Substitutions in a nanobody against DinB

The nanobody (VHH) covers a two-part surface on DNA damage-inducible protein DinB from Deinococci: a helical face bearing aromatic and basic side chains, and neighbouring strands with acidic residues around their connecting turn.

Target sequence: MQIDLNDFYRRVKDTRAIVLNWLDTLPEGVFTREHPDFAFGSLCGIYSHIAKCYLVWVGNVGLGLPRPNLQVTSVAELREVFAQVDQVVQQALERFEGQDGPIHWTDASGEPCTFSRHWLILHPITHEFHHKGQALALARILGHPHPGNPDTDLVAP

Starting nanobody: QVQLVETGGGLVQAGGSLRLSCVASGGTFSILRMGWFRQAPGKERDFVAGIQWGDGITYYQDSVKGRFTISRDNAKNTVYLQMNSLKPEDTAVYYCKASVFESGGGYDWDDVWGRGTLVTVSS

In silico complex, binder last:
Amino acid sequence: MQIDLNDFYRRVKDTRAIVLNWLDTLPEGVFTREHPDFAFGSLCGIYSHIAKCYLVWVGNVGLGLPRPNLQVTSVAELREVFAQVDQVVQQALERFEGQDGPIHWTDASGEPCTFSRHWLILHPITHEFHHKGQALALARILGHPHPGNPDTDLVAP
Amino acid sequence: QVQLVETGGGLVQAGGSLRLSCVASGGTFSILRMGWFRQAPGKERDFVAGIQWGDGITYYQDSVKGRFTISRDNAKNTVYLQMNSLKPEDTAVYYCKASVFESGGGYDWDDVWGRGTLVTVSS
């Protein structure tokens, strides 16, 4: 049995929707509130970092799209950014279908490297779940634990 | 802050060998790749050899293929360049470069450069 990456990413999107809907319920100012013990500062910073990871690795490295320049200050803006992320990931899944070879890439300094197509898709996904855990911990520290299922599991159906 | 320190440069006669080392240290980071560049007098800095940290895939400039070998010690965050059958045209300042993910960094990697180590190959 092989993993259907389209179905997998759909479940990732649905899991993220649970978190985004919850972020919309937070009192004003909580989404952007800074905490010194978190590298990306705030819930906004963590989620901006998650989105940028997709756009860099899938978009720029995988598809050759321009590097992102994101300014996110609200959950509404974050949703727009993740709509862009979803389009980029869908584009990559379509282009990579049936392709076994690596992506060959050369940076601005002329240094070559290669990335597997699977890694380019999987890395931002696992990175998102890593940082989602940090975001839920930060929210709890700020006095806003996620209601209901604290694990925010990958959606089953 | 991640810092790179090169060692192993010096003067050697044509046909000789040198081994360069570069250690990455400072702060919390993970390495994506490390490599070597060189800059001869009056020339631009050129890629020489590189190694991907996870899978160990290596790359070489055509002019050094078969003569230079890049390797790594993951536990020591160290990359090596074994330079054999050296020629006068290999004379340059050799720079270490690392692409790293740092704690508190951006959403992708940062490139860090060493100060360089001089290799002089006499005829």

All structures and outcomes here come from computational prediction, not laboratory measurement. Numbering runs sequentially along each chain rather than by an antibody scheme, and residues belong to the binder unless marked as the target's. Each variant is made from and compared with the reference, the best design so far.

1. What follows from G to D at position 35, I to L at position 57 and Y to D at position 59? The variant ranks far worse and cannot be placed reliably. Losing Y59's contact with target P112 and C113 may hurt, as may putting an acid near target E111.

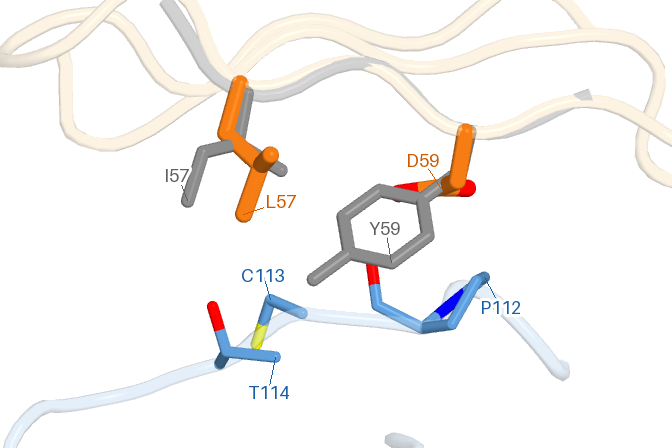
Y to D at position 59 and I to L at position 57, overlaid on the earlier pose near target P112, C113 and T114, with old side chains gray, new ones orange and target residues blue. Each close-up shows one of several predicted models, with close polar atoms joined by dashes; the text follows the consensus of the predictions, so the two can differ.

2. How do G to E at position 104 and D to H at position 108 fare? Predicted affinity holds about steady. E104 finds no lasting partner, and H108 only brushes target V56 and R67, suggesting that D108's salt bridge to that arginine is dispensable here.

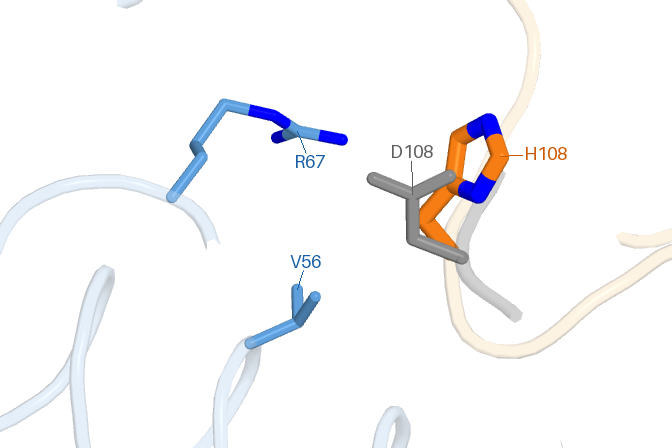
D to H at position 108, beside target V56 and R67.

3. What does Y to W at position 59 do? The ranking hardly moves. The larger ring still lies against target P112 and C113 and also reaches target T114, without evident benefit.

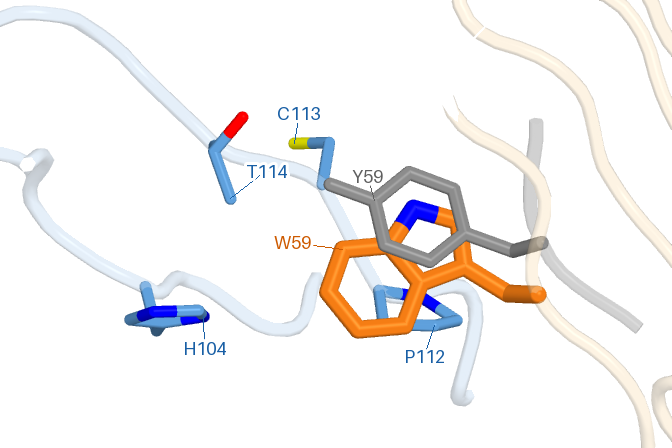
Y to W at position 59, with target H104, P112, C113 and T114.

4. What about G to L at position 106 with W to F at position 109? This pair ranks about the same. The smaller ring keeps contact with target W57 and W105, so tryptophan seems unnecessary, while L106 merely grazes target H49.

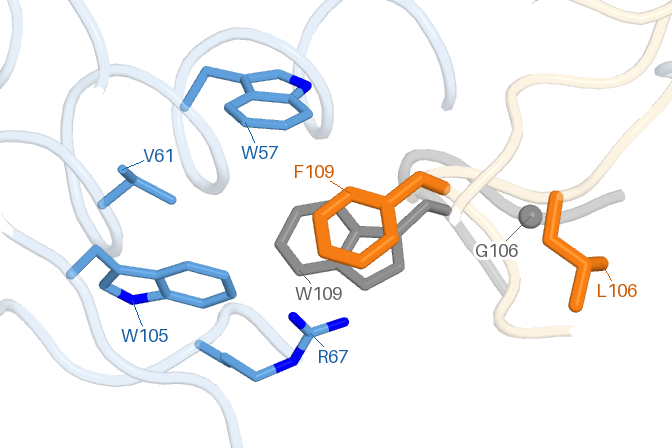
W to F at position 109 and G to L at position 106, with target W57, V61, R67 and W105.

5. How does Y to D at position 107, in CDR3, compare? Predicted affinity increases, and this becomes the reference. The tyrosine rests against target H49, K52 and V56; the aspartate hydrogen-bonds to target H49 and sits against target K52 and C53. The binder's backbone gains hydrogen bonds to target W57 and H123, suggesting that the shorter side chain lets the loop settle closer.

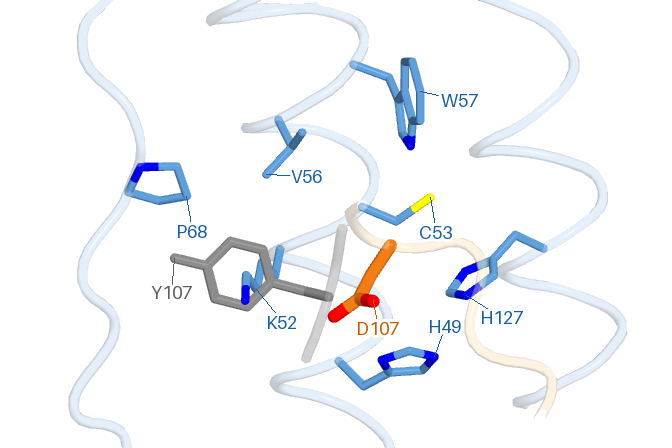
Y to D at position 107, among target residues including H49, K52, C53 and W57.

6. What comes of Q to L at position 52 with W to Y at position 109? Predicted affinity decreases sharply, and no dependable complex emerges. Leucine cannot reproduce Q52's side-chain hydrogen bonding to target T114, a plausible cause, though the ring against target W57, V61 and W105 changes too.

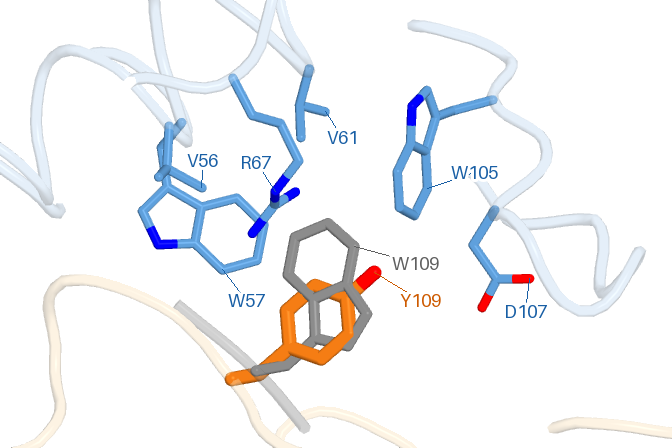
W to Y at position 109, near target W57, V61, R67 and W105.

7. Where do I to D at position 57, S to H at position 99 and D to E at position 108 lead? The design ranks far worse, with its placement uncertain. Histidine might crowd target E111, or the longer acid might disturb D108's salt bridges to target K52 and R67, but no substitution is isolated.

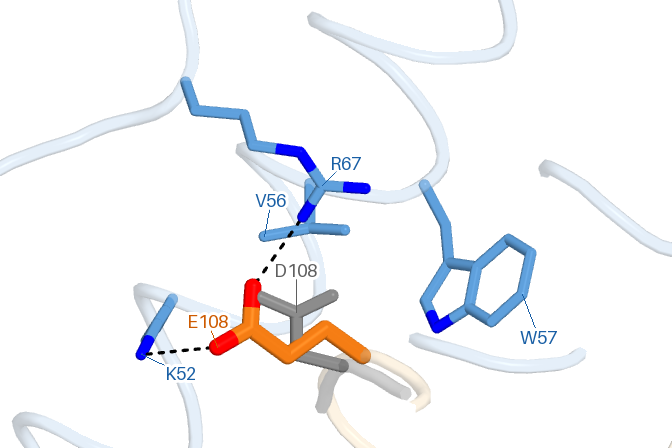
D to E at position 108, with target K52, V56, W57 and R67.

8. Does G to S at position 106 alter the ranking? It stays about level. The glycine's backbone hydrogen bonds to target W57 and H123 disappear, while binder D107 gains a salt bridge to target K52, which may compensate.

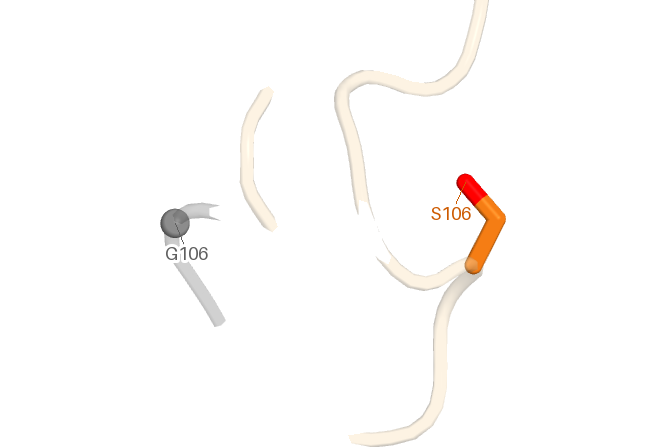
G to S at position 106, with the old binder overlaid on the new pose.

9. What happens with D to A at position 108 and W to Y at position 109? The variant ranks better, and both substitutions carry forward. Position 108 gives up salt bridges to target K52 and R67 and nestles against target V56 and W57. Y109 covers the same nonpolar pair and hydrogen-bonds to target R67. Elsewhere, L32 reaches target W57 and F101 reaches target W119, so nonpolar contact may outweigh the lost polar bonds. Tyrosine's acceptance here also points toward L52 as the problem in variant 6.

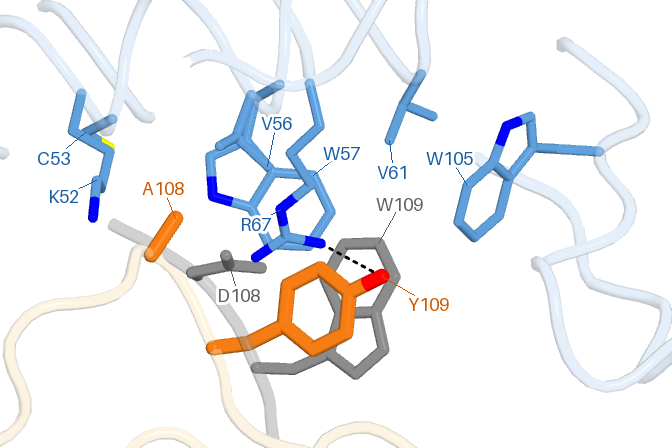
D to A at position 108 and W to Y at position 109, near target K52, V56, W57 and R67.

10. How do R to N at position 33 and G to H at position 105 perform? They rank far worse, leaving no trustworthy pose. Short, neutral asparagine cannot replace R33's salt bridges to target D107 and E111, although added bulk near target F40 and H49 could also contribute.

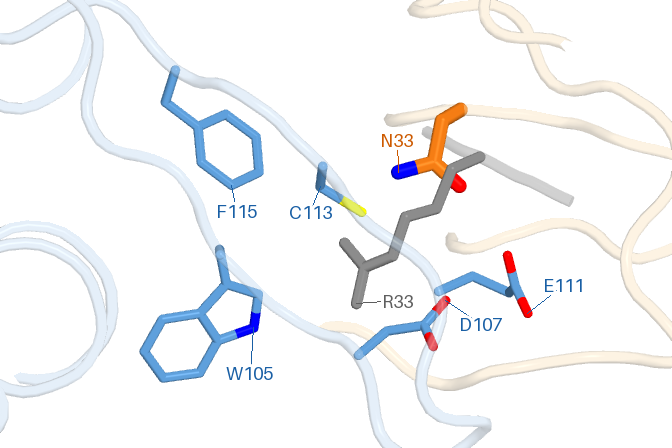
R to N at position 33, near target D107, E111 and C113.

11. What is the effect of S to R at position 30? Predicted affinity decreases steeply, and the binder has no reliable placement. S30 lacks a consistent target partner, so the contacts do not explain this.

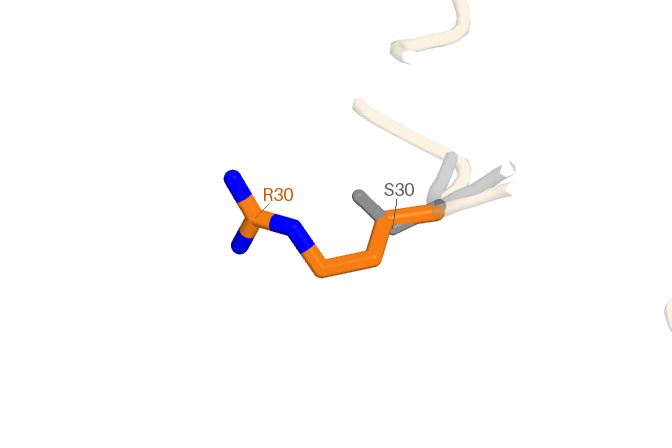
S to R at position 30, overlaid on the earlier pose.

12. What results from G to Q at position 104, G to L at position 106 and D to Y at position 107? The combination ranks far worse. Y107 contacts target H49 but forfeits the aspartate's salt bridges to target K52 and R67, and position 106 loses its backbone hydrogen bond to target K52. This agrees with variant 5, though replacing the glycines may matter too.

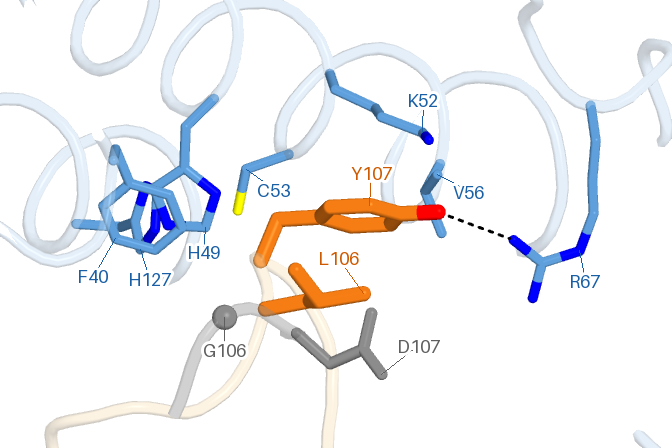
D to Y at position 107 and G to L at position 106, with the old binder overlaid on the new pose near target F40, H49, K52 and R67.

13. How about Y to L at position 59, A to L at position 108 and D to N at position 111? Predicted affinity decreases. L59 keeps contact with target P112 but loses target C113 and the hydrogen bonds to target T114, while L108 gains no new partners. N111 removes a like charge near target D107, yet R33's salt bridge to that residue also vanishes. The losses apparently outweigh any relief.

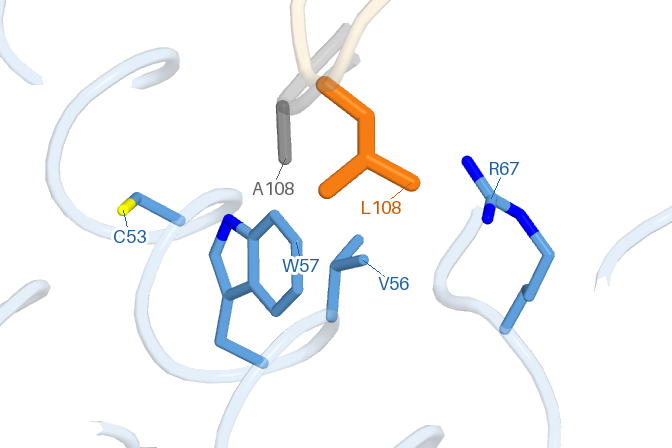
A to L at position 108, with target C53, V56, W57 and R67.

14. What does G to T at position 50 bring? The rank is essentially unchanged. Threonine turns a glancing contact with target E111 into a closer, hydrogen-bonded one, but an added bond need not raise predicted affinity.

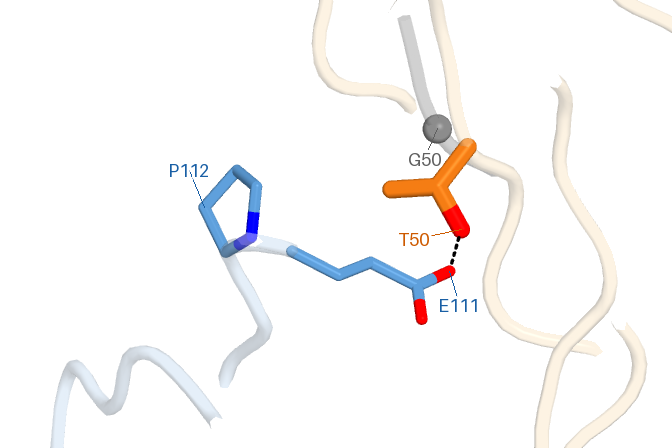
G to T at position 50, beside target E111 and P112.

15. How do L to F at position 32, D to G at position 55 and V to I at position 100 compare? They rank better and together form the new reference. F32 keeps leucine's contacts with target W57 and F115 and adds target C113, while Y109 reaches target W105. Neither other position touches the target consistently, so better filling by the ring is a likely but unisolated cause.

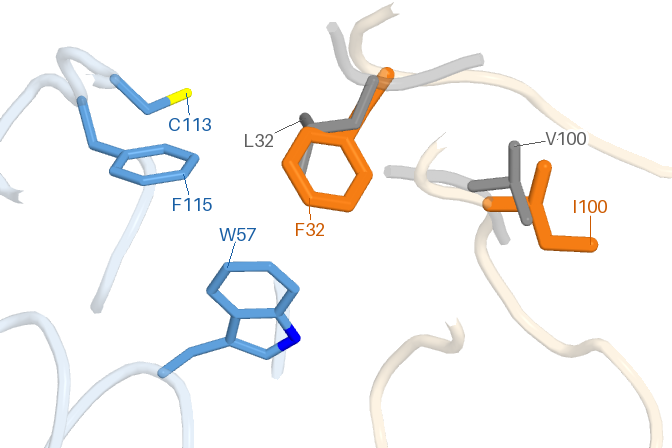
L to F at position 32 and V to I at position 100, with target W57, C113 and F115.

16. What follows from S to G at position 103? Predicted affinity is about the same, in keeping with neither residue having a lasting target contact.

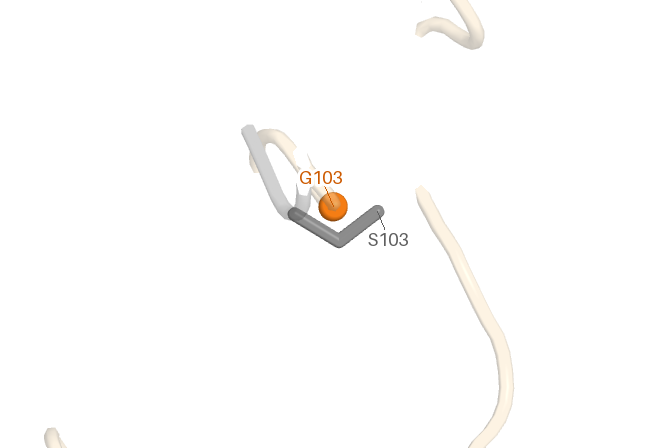
S to G at position 103.

17. How does G to R at position 35 fare? It ranks far worse, with no credible pose. Arginine might seem to suit nearby target E111, but this result and variant 1 suggest too little room for a side chain of either charge.

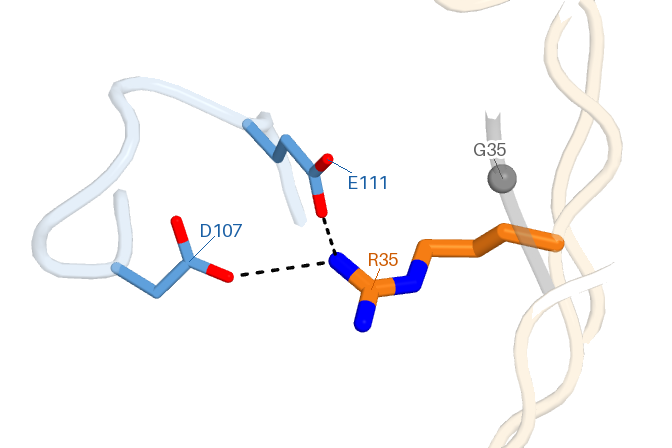
G to R at position 35, near target D107 and E111.

18. What does S to D at position 99 do? Predicted affinity decreases greatly, and the complex cannot be modelled with confidence. S99 skims target E111, so an acid here probably meets repulsion from that residue and target D107.

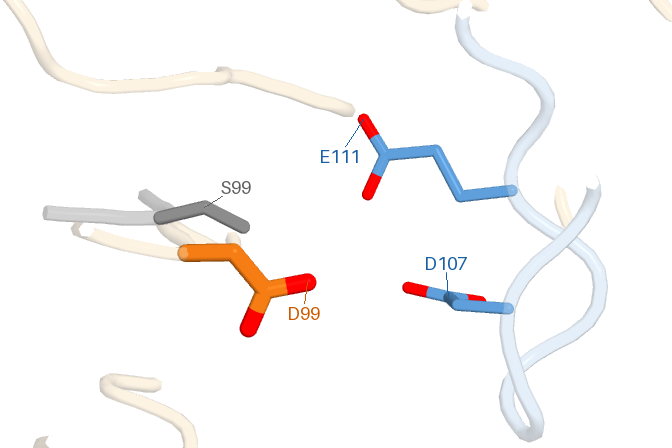
S to D at position 99, overlaid on the earlier pose near target D107 and E111.

The best design is variant 15, which ranks far better than the start and has a moderately confident predicted interface. It carries F32, G55, I100, D107, A108 and Y109.

Final sequence: QVQLVETGGGLVQAGGSLRLSCVASGGTFSIFRMGWFRQAPGKERDFVAGIQWGGGITYYQDSVKGRFTISRDNAKNTVYLQMNSLKPEDTAVYYCKASIFESGGGDAYDDVWGRGTLVTVSS

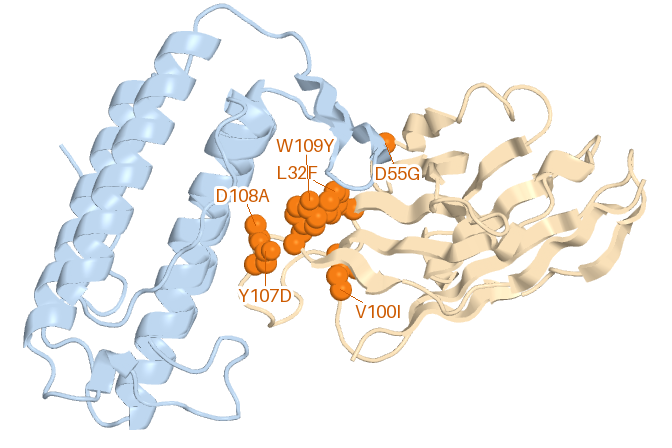
The final complex, with the target pale blue, the binder pale orange and side chains that differ from the start as orange spheres.

At the target's acidic turn, the predictions favor positive side chains, R33 and K97, paired with target D107 and E111. Aromatic F37, F47 and Y59 cover the stretch from target S109 to C113, while Q52 and Y59 supply hydrogen bonds to target T114. Toward the helices, they favor an acid at binder position 107 near target H49, K52 and R67, a small nonpolar residue at 108 together with tyrosine at 109 over target V56 and W57, and aromatic rings at 32 and 101 around target W57.

The predictions disfavor arginine at binder positions 30 and 35 and aspartate at 99. Less directly, from combined substitutions, they argue against removing R33's charge or replacing Q52 or Y59 with leucine.